Scientist: The chemical problem here is a mixed surface. The target is a GntR-family transcriptional regulator from Clostridium, and the site lies on its helices, where greasy side chains alternate with polar and charged ones. A binder has to cover the greasy part without stranding the rest. These are the chains.
Target: MGTLVKQSLVDQIYIQIRDDIIEQVIPWGKRLNVNELQDKFGISSTPIREALNRLQKEGLIEYKNNIGASVISIEKKDIIEIQEVALTLDCAAIRYAIENGRIDEISNELLHNIKNFQEANDEIKRSESIEEFIRVFYKYADNSRLIAMSKLIKGQQSMLRSAYRKERDGMTSIDNHINIYNAVLEKNIDSAVTSMEKEYKQATEILLNCLVHRKSSDS
Starting binder, 69 residues: GEKELLEKALELAGGDLIEQLEAHGIIANHKFEDIDASIEVLEKVIEKTKYKQAKAMAKKKLAEYKAKQ

Predicted complex (target, then binder):
Amino acid sequence: MGTLVKQSLVDQIYIQIRDDIIEQVIPWGKRLNVNELQDKFGISSTPIREALNRLQKEGLIEYKNNIGASVISIEKKDIIEIQEVALTLDCAAIRYAIENGRIDEISNELLHNIKNFQEANDEIKRSESIEEFIRVFYKYADNSRLIAMSKLIKGQQSMLRSAYRKERDGMTSIDNHINIYNAVLEKNIDSAVTSMEKEYKQATEILLNCLVHRKSSDS
Amino acid sequence: GEKELLEKALELAGGDLIEQLEAHGIIANHKFEDIDASIEVLEKVIEKTKYKQAKAMAKKKLAEYKAKQ
């Protein structure tokens, strides 16, 4: 009964720790001590471990032998690798979605997210709009394995965008996404992929500059 | 109907960026049977549209309809 009775507790614990990681309350590389979390939430270890397992599946924490759970630590090589895999998966989603047709449905949902980006008044909402824009392609690619394989990388991307939210504010543009929208209307996979590659090149340069700048400040 | 969609696209073409992108989505996603009416509306859409990418797309679509005349 513990896990079934405590499912809403697991959800609450998961959300709180996830938010703390995303907002840098729990910094990268920080060890997550189960006993300390039990004391903080006033509960047994079972729902804590279950919440941490969910965070691991989303790529936000890792387990190491004799150390236990810790928030992942992201360096230059990690940023490059995350973005390379994410680009590859996004481009596959774009190709499959366009090949499957339903162009009017895809384009309408893409436009909705472009509108949300333009109306957003902070970087959190702008980042959410970009994430939702991309998720449209995964929805219409209609491949549950592609979605499942993307979860870890997408979690790490979200963490990166959040960690550098202030440094990134005002540096993001919707222009490449508008180009992708137009490419979808033309059923032009190559043009959509080229615009996504351009977006990733620009986004990766921004993230790498943020990493370098923050390291200089931390000295 | 088709006439209503063409009129909506023309109305949106004079609007903000999102409205202009919506207008071009209507034009791109719908296969209009009245070629002459479509050419007339597209010429007006192109004239009203300020966003360069949306204007370029409308010009591509206009050329497609003119090729069908």

Colleague: One caution covers everything that follows: the structures and the outcomes both come from a computer model, so they are plausible expectations that no experiment has checked.

In the starting model, binder helix 2 does most of the work. Its Leu21 sits on target Leu111, Ile178 and Tyr181, and its backbone hydrogen-bonds to Tyr181. Binder Ile18 covers target Ile114 and Lys115, Glu22 lies on Leu111, Ala28 meets Leu185, and Asn29 touches Asp104 and hydrogen-bonds to Ser107. From the loop, binder Tyr51 rests on target Ile178. From helix 4, Gln53 hydrogen-bonds to Asn179, Met57 touches Leu185 and Glu186, and Lys60 pairs with Glu186.

Scientist: Suppose leucine 21 to isoleucine and alanine 28 to glutamate were present together. Would this binder become a poorer binder of the target?

Colleague: Yes, a much poorer one is predicted, so the starting design remains the parent. Leu21 loses its dependable place over target Leu111, Ile178 and Tyr181, and residue 28 its place on Leu185. A charged glutamate probably suits greasy Leu185 badly, but the pair can't be separated here.

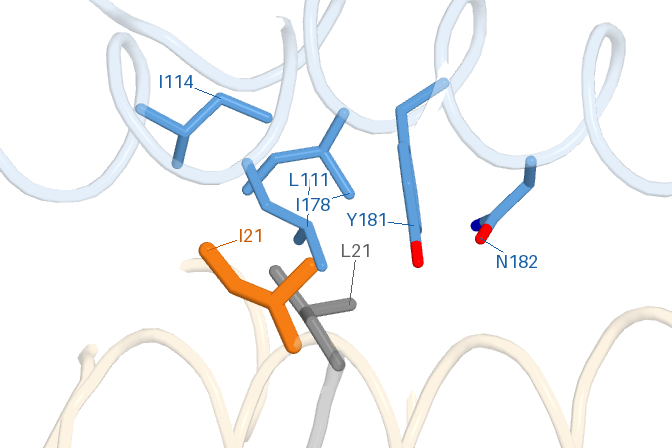
Leucine 21 to isoleucine, with the old side chain in gray, the new one in orange and target residues including Leu111, Ile178 and Tyr181 in blue. Only one of the repeated predictions is pictured each time, with dashes for its possible hydrogen bonds; the text goes by what most predictions agree on, which may be fewer bonds.

Scientist: Briefly: glutamate 22 to lysine and binding?

Colleague: Impairs it badly, by prediction; the parent is unchanged. Glu22 lies on target Leu111, and with lysine the model finds no trustworthy arrangement. The likely reason is charge: the mutation swaps a negative side chain for a positive one in the neighbourhood of the target's own Lys115.

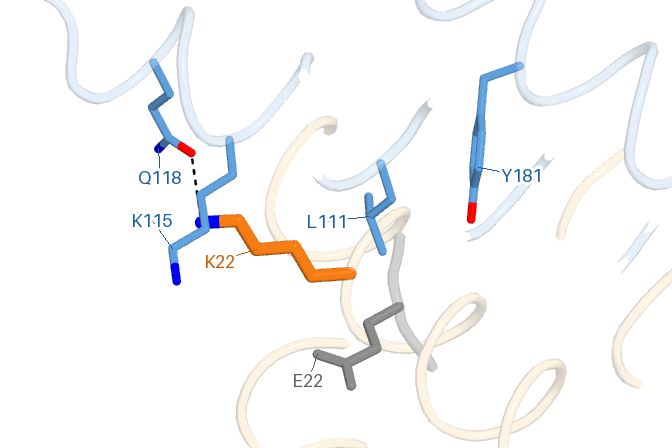
Glutamate 22 to lysine, drawn with target Leu111, Lys115, Gln118 and Tyr181.

Scientist: Kindly let me know what you would expect alanine 54 to glycine, on helix 4, to do to the strength of binding, if anything.

Colleague: Probably strengthen it, so this design becomes the parent. Neither alanine nor glycine at 54 holds a steady contact with the target. The one listed gain is elsewhere, where binder Ile18 now also reaches target Gln118. The contacts don't show how a change at 54 would bring that about.

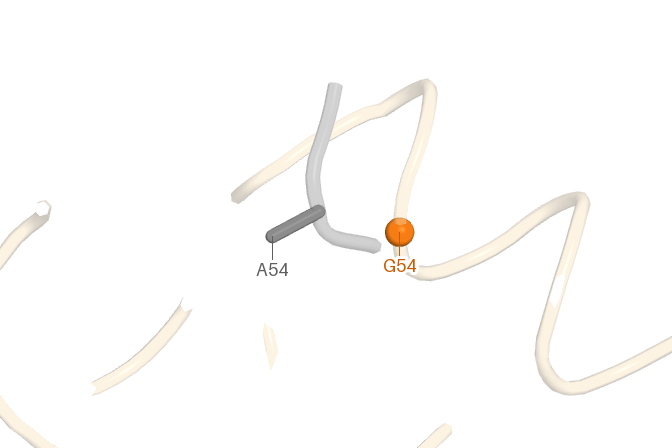
Alanine 54 to glycine, with no target residue close enough to be drawn.

Scientist: Characterise the effect of leucine 21 to valine plus glutamine 53 to methionine on binding to the target.

Colleague: Strongly unfavourable: predicted binding suffers, and the glycine 54 design stays the parent. In that parent, Leu21 keeps its greasy contacts and Gln53 both touches and hydrogen-bonds to target Asn182. Neither replacement has a reliable position. Methionine can't replace glutamine's hydrogen bond, and valine is smaller than leucine, but which one matters more is open.

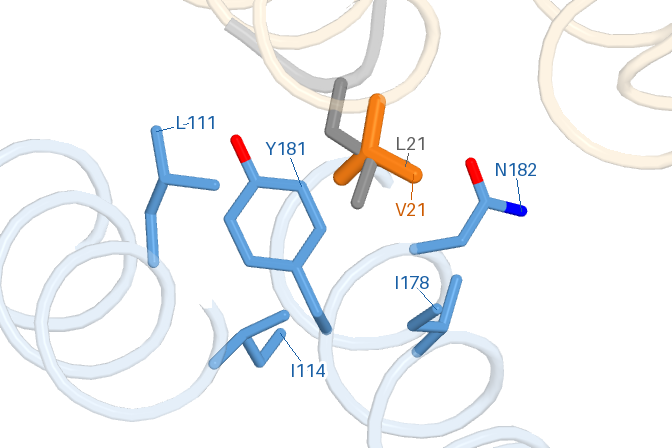
Leucine 21 to valine, drawn with target Leu111, Ile114, Ile178, Tyr181 and Asn182.

Scientist: Is the variant with leucine 21 to aspartate and glutamate 22 to leucine worth pursuing for binding? It moves the acidic residue one place along the helix.

Colleague: No, it is predicted to bind far worse, and the parent stands. Leu21 covers target Leu111, Ile178 and Tyr181, while Glu22 also lies on Leu111; the model can't place the swapped pair with any confidence. Aspartate's charge is probably unwelcome in that greasy spot. What leucine 22 does alone isn't shown.

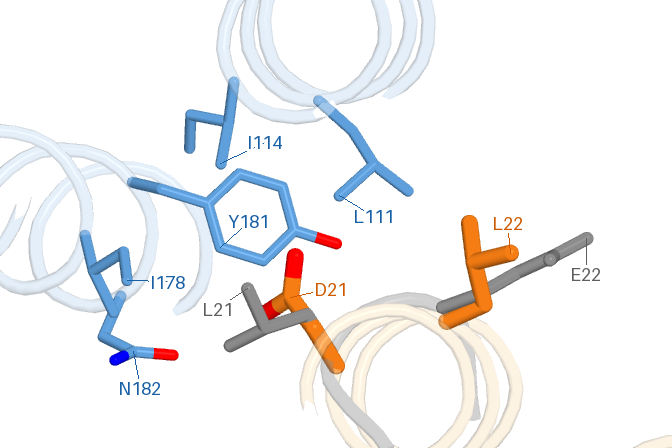
Leucine 21 to aspartate and glutamate 22 to leucine, laid onto the earlier design's pose, with target residues including Leu111, Ile178 and Tyr181.

Scientist: Would you predict stronger or weaker binding after leucine 21 to tryptophan and tyrosine 51 to leucine?

Colleague: Weaker, apparently, and by a wide margin, so the parent doesn't change. Tyr51 in the parent touches and hydrogen-bonds to target Asn182, a bond that leucine's side chain can't make. Tryptophan is greasy like leucine but much bulkier, and may not fit where Leu21 sits. The model gives no dependable pose, and the two mutations remain entangled.

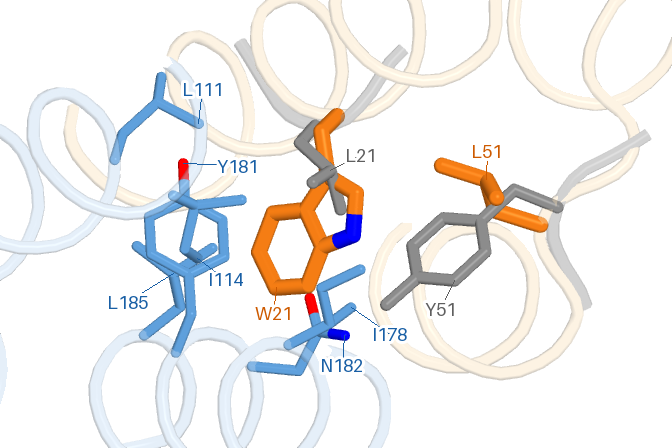
Leucine 21 to tryptophan and tyrosine 51 to leucine, laid onto the earlier design's pose, with target residues including Leu111, Ile178, Tyr181 and Asn182.

Scientist: Suppose isoleucine 35 to valine were present, over on helix 3. Would this binder become a poorer binder of the target?

Colleague: No, about as good as before, according to the model; the parent is kept. Residue 35 makes no steady contact with the target in either form. The mutation is also mild, trimming one greasy side chain to a slightly smaller one.

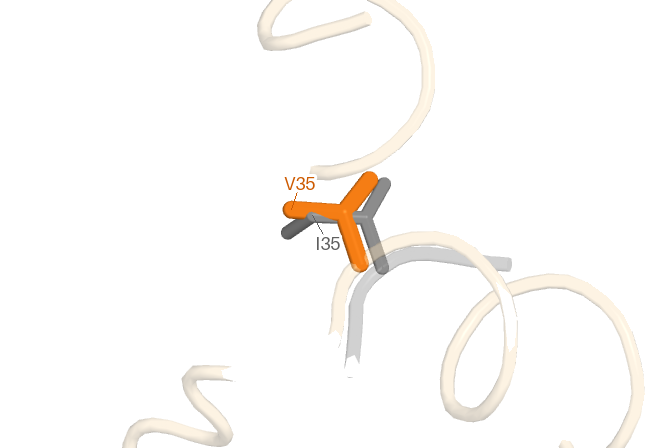
Isoleucine 35 to valine, with no target residue close enough to be drawn.

Scientist: Briefly: glycine 25 to valine and binding?

Colleague: Impairs it severely, by prediction, and the parent holds. Gly25 only grazes target Tyr181 and Leu185, yet with valine there the model loses its confidence in how the chains meet. Glycine has no side chain, so the likely trouble is added bulk where helix 2 runs close to the target.

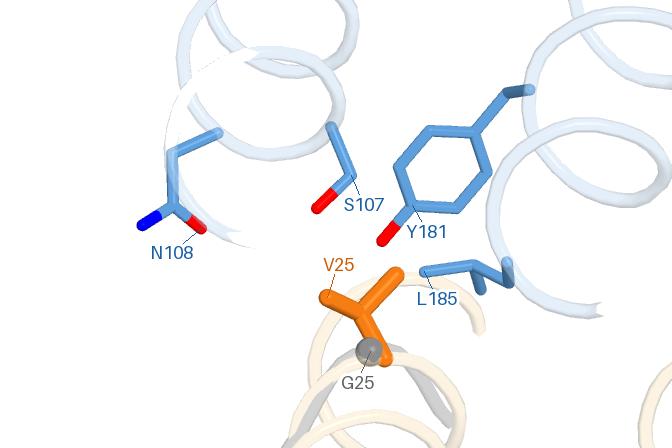
Glycine 25 to valine, laid onto the earlier design's pose, with target Ser107, Asn108, Tyr181 and Leu185.

Scientist: Kindly let me know what you would expect alanine 28 to valine to do to the strength of binding, if anything. This one keeps the position greasy.

Colleague: Probably weaken it, though less drastically than the glycine 25 mutation; the parent stays. Both alanine and valine sit against target Leu185, so the contact list doesn't explain the loss. Valine's extra bulk may be poorly accommodated, but that is only an inference.

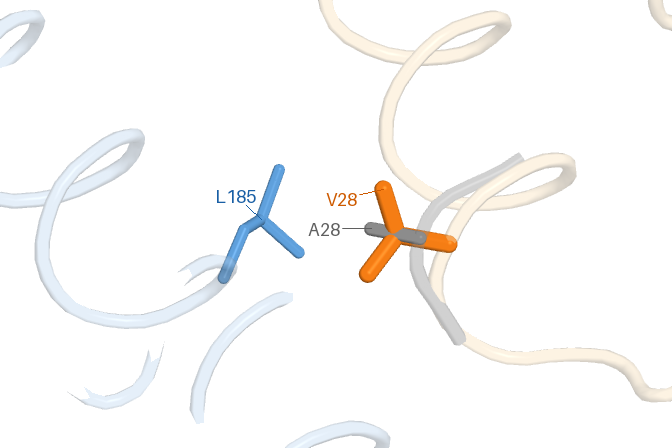
Alanine 28 to valine, drawn with target Leu185.

Scientist: Characterise the effect of leucine 17 to glutamine with methionine 57 to asparagine on binding to the target.

Colleague: Unfavourable: predicted binding suffers, and the parent is retained. That is despite two new hydrogen bonds, from Gln17 to target Gln118 and from Asn57 to target Glu186. Leu17 and Met57 had made only marginal contact. The hydrogen bond from binder Gln53 to target Asn182 disappears, but the contacts don't settle why the design loses, and the result can't be assigned to either mutation.

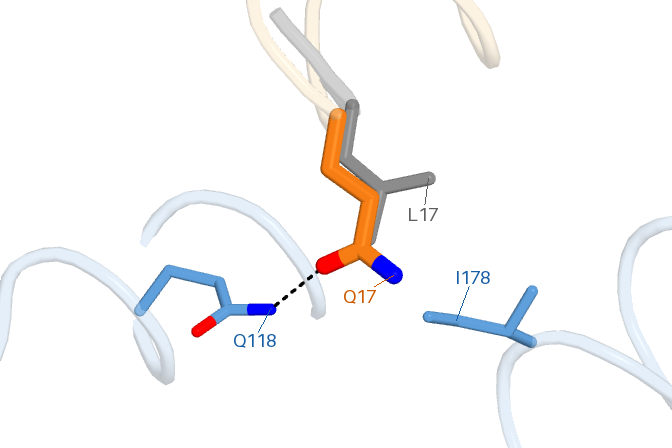
Leucine 17 to glutamine, drawn with target Gln118 and Ile178.

Scientist: Is the variant with isoleucine 18 to serine and tyrosine 51 to tryptophan worth pursuing for binding?

Colleague: No, it is expected to bind far worse, so the parent is untouched. Ile18 covers target Ile114, Lys115 and Gln118; Ser18 keeps Lys115 and hydrogen-bonds to Gln118 but gives up Ile114. Trp51 touches Ile178 and Asn182 without the hydrogen bond Tyr51 made to Asn182. Binder Glu22 even gains a salt bridge with Lys115. The lost greasy cover at 18 is a plausible cause, though the tryptophan could share the blame.

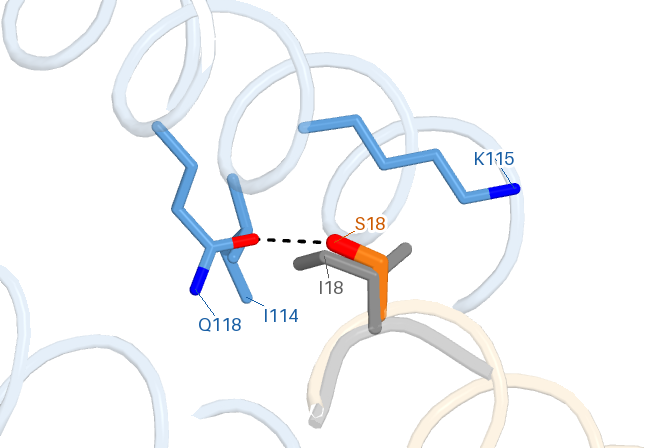
Isoleucine 18 to serine, drawn with target Ile114, Lys115 and Gln118.

Scientist: Would you predict stronger or weaker binding after leucine 17 to glutamine and glutamate 19 to aspartate? The glutamine returns, now without asparagine 57.

Colleague: Stronger, the model suggests, and this design becomes the new parent, carrying glycine 54 as well. Gln17 again hydrogen-bonds to target Gln118, where Leu17 had only brushed Gln118 and Ile178. A polar side chain facing a polar one is a sensible match. Residue 19 has no steady contact before or after, so aspartate's share is unknown. The comparison casts some suspicion on asparagine 57 in the earlier pair, without proving it.

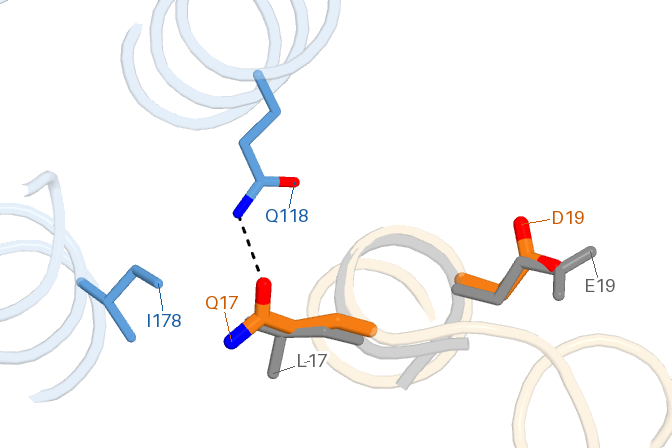
Leucine 17 to glutamine and glutamate 19 to aspartate, drawn with target Gln118 and Ile178.

Scientist: Suppose glutamate 22 to arginine were present. Would this binder become a poorer binder of the target?

Colleague: Yes, a poorer one is predicted, and the parent with Gln17 and Asp19 stays. Arg22 still lies on target Leu111, as Glu22 does, so that contact isn't what is lost. The arginine does bring a positive charge close to target Lys115, and repulsion is the likely cost. The lysine mutation at this position fits the same reading.

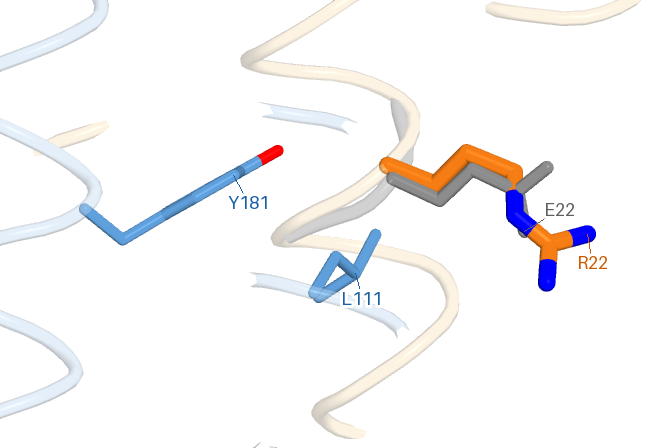
Glutamate 22 to arginine, drawn with target Leu111 and Tyr181.

Scientist: Briefly: leucine 21 to arginine and binding?

Colleague: Impairs it heavily, by prediction; no change of parent. This time the mutation stands alone, so the loss belongs to position 21. Leu21's hold on target Leu111, Ile178 and Tyr181 can no longer be modelled with confidence, probably because a long, charged side chain suits those neighbours poorly.

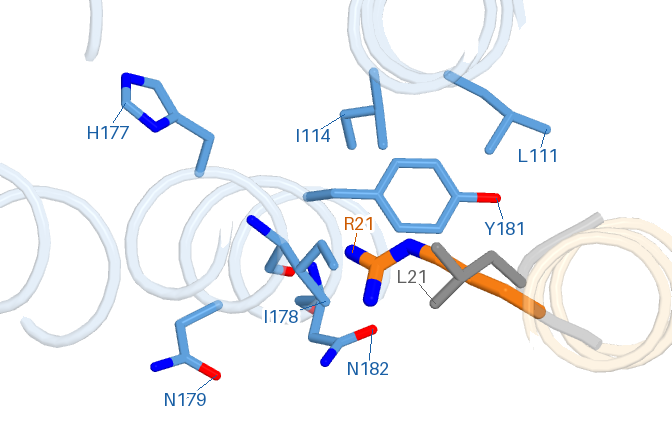
Leucine 21 to arginine, laid onto the earlier design's pose, with target residues including Leu111, Ile178 and Tyr181.

Scientist: Kindly let me know what you would expect leucine 21 to valine, by itself, to do to the strength of binding, if anything.

Colleague: Probably weaken it greatly, so the parent remains. Val21 still touches target Ile178 and Tyr181, but contact with Leu111 is gone, as is the backbone hydrogen bond to Tyr181. Elsewhere, Gln17 loses its bond to Gln118 and binder His24 its contact with Asn182. A new salt bridge between binder Glu22 and target Lys115 doesn't make up for this. Valine is probably just too small to fill leucine's place.

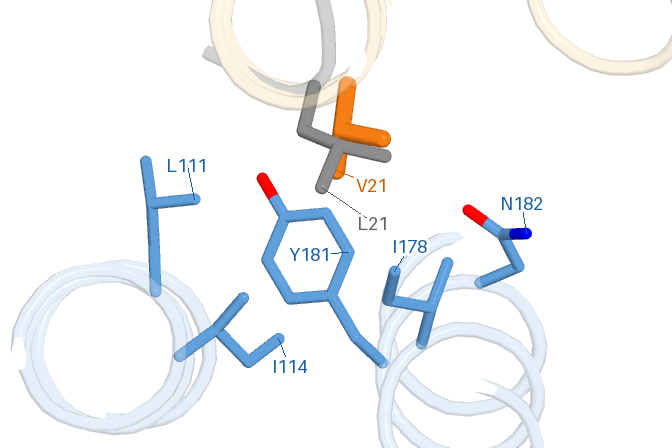
Leucine 21 to valine, drawn with target Leu111, Ile114, Ile178, Tyr181 and Asn182.

Scientist: Characterise the effect of glutamine 53 to histidine on binding to the target.

Colleague: Neutral: predicted binding is essentially unaltered, and the parent is kept. Gln53 touches target Asn182 and hydrogen-bonds to it; His53 keeps the touch but not the bond. That hydrogen bond therefore seems to count for little here.

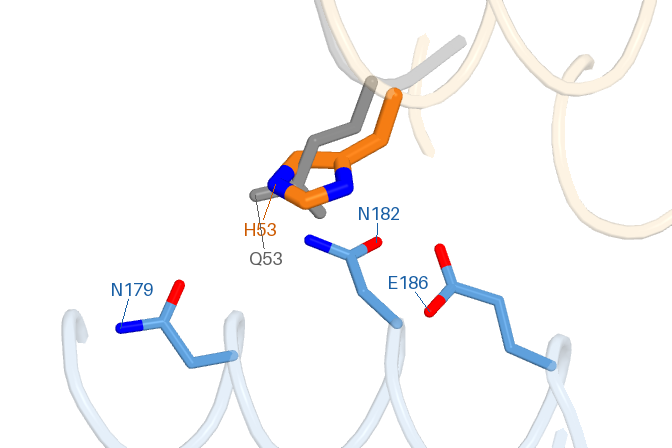
Glutamine 53 to histidine, drawn with target Asn179, Asn182 and Glu186.

Scientist: Is the variant with tyrosine 51 to glutamate and methionine 57 to isoleucine worth pursuing for binding?

Colleague: Yes, stronger binding is predicted, and it becomes the parent. Glu51 keeps the hydrogen bond to target Asn182 that Tyr51 made. Ile57 touches Asn182, Leu185 and Glu186, where Met57 had barely met Glu186. Binder His24 loses its contacts with Asn182 and Leu185, evidently an affordable price. The fuller greasy contact at 57 is a likely contributor, but the mutations arrive together and can't be credited separately.

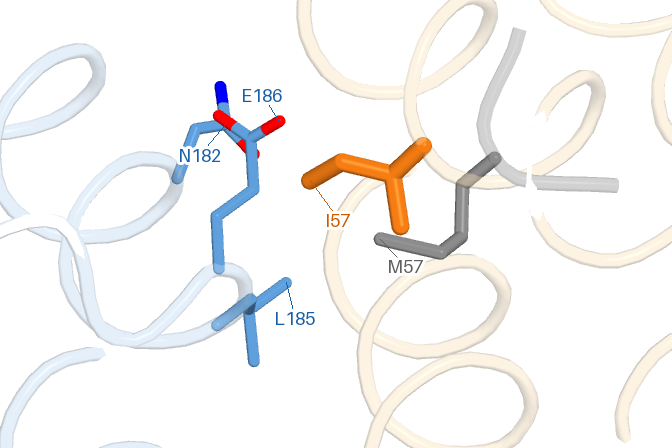
Methionine 57 to isoleucine, drawn with target Asn182, Leu185 and Glu186.

Scientist: Would you predict stronger or weaker binding after leucine 21 to glutamate and isoleucine 57 to threonine?

Colleague: Weaker, apparently, and by a lot; the parent stands. Leu21 and Ile57 both hold well-defined contacts in the parent, and neither replacement can be placed reliably. Glutamate's charge is probably a poor match for the greasy surroundings of position 21. Threonine is more polar than isoleucine, but its own effect is hidden in the pair.

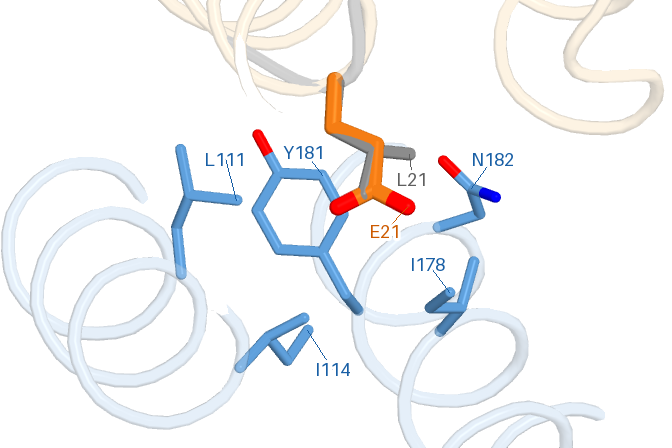
Leucine 21 to glutamate, laid onto the earlier design's pose, with target residues including Leu111, Ile178 and Tyr181.

Scientist: Which design is the overall best, then, and how does it differ from the start?

Colleague: The parent that has just survived. It carries glutamine 17, aspartate 19, glutamate 51, glycine 54 and isoleucine 57, and its predicted binding is far stronger than the starting design's, with a confidently modelled interface.
Best design: GEKELLEKALELAGGDQIDQLEAHGIIANHKFEDIDASIEVLEKVIEKTKEKQGKAIAKKKLAEYKAKQ

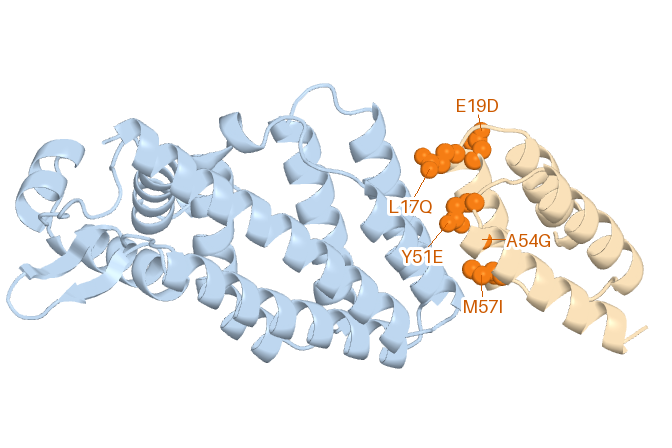
The whole final complex, with the target in pale blue, the binder in pale orange and the side chains that differ from the start as orange spheres.

Scientist: So what does this target want from a binder?

Colleague: Above all, the predictions favor leucine at binder position 21, against target Leu111, Ile178 and Tyr181. Every replacement tried there, whether smaller, bulkier or charged, comes with a large predicted loss, and valine and arginine show it on their own. On the same helix, isoleucine 18 covers Leu111, Ile114, Lys115 and Gln118 in the final model; serine there looks risky, though it was only seen alongside tryptophan 51.

Position 22 favors glutamate, which lies on Leu111. Positive side chains are best avoided there, with Lys115 so near. Where helix 2 runs past Tyr181 and Leu185, small is favored: glycine at 25 and alanine at 28.

Around the edge, polar partners look useful. Glutamine 17 can meet Gln118, and glutamate 51 can meet Asn182, though each appeared in a predicted improvement only in company. Asn29, never varied, keeps its hydrogen bond to Ser107. Position 53 tolerates glutamine or histidine against Asn182. At 57, a greasy isoleucine against Asn182, Leu185 and Glu186 is favored, while asparagine and threonine appeared only in losing pairs.

Contacts don't tell the whole story, either. Glycine 54 helps in the model without touching the target, and in these predictions a new hydrogen bond or salt bridge doesn't rescue a design that gives up its greasy core.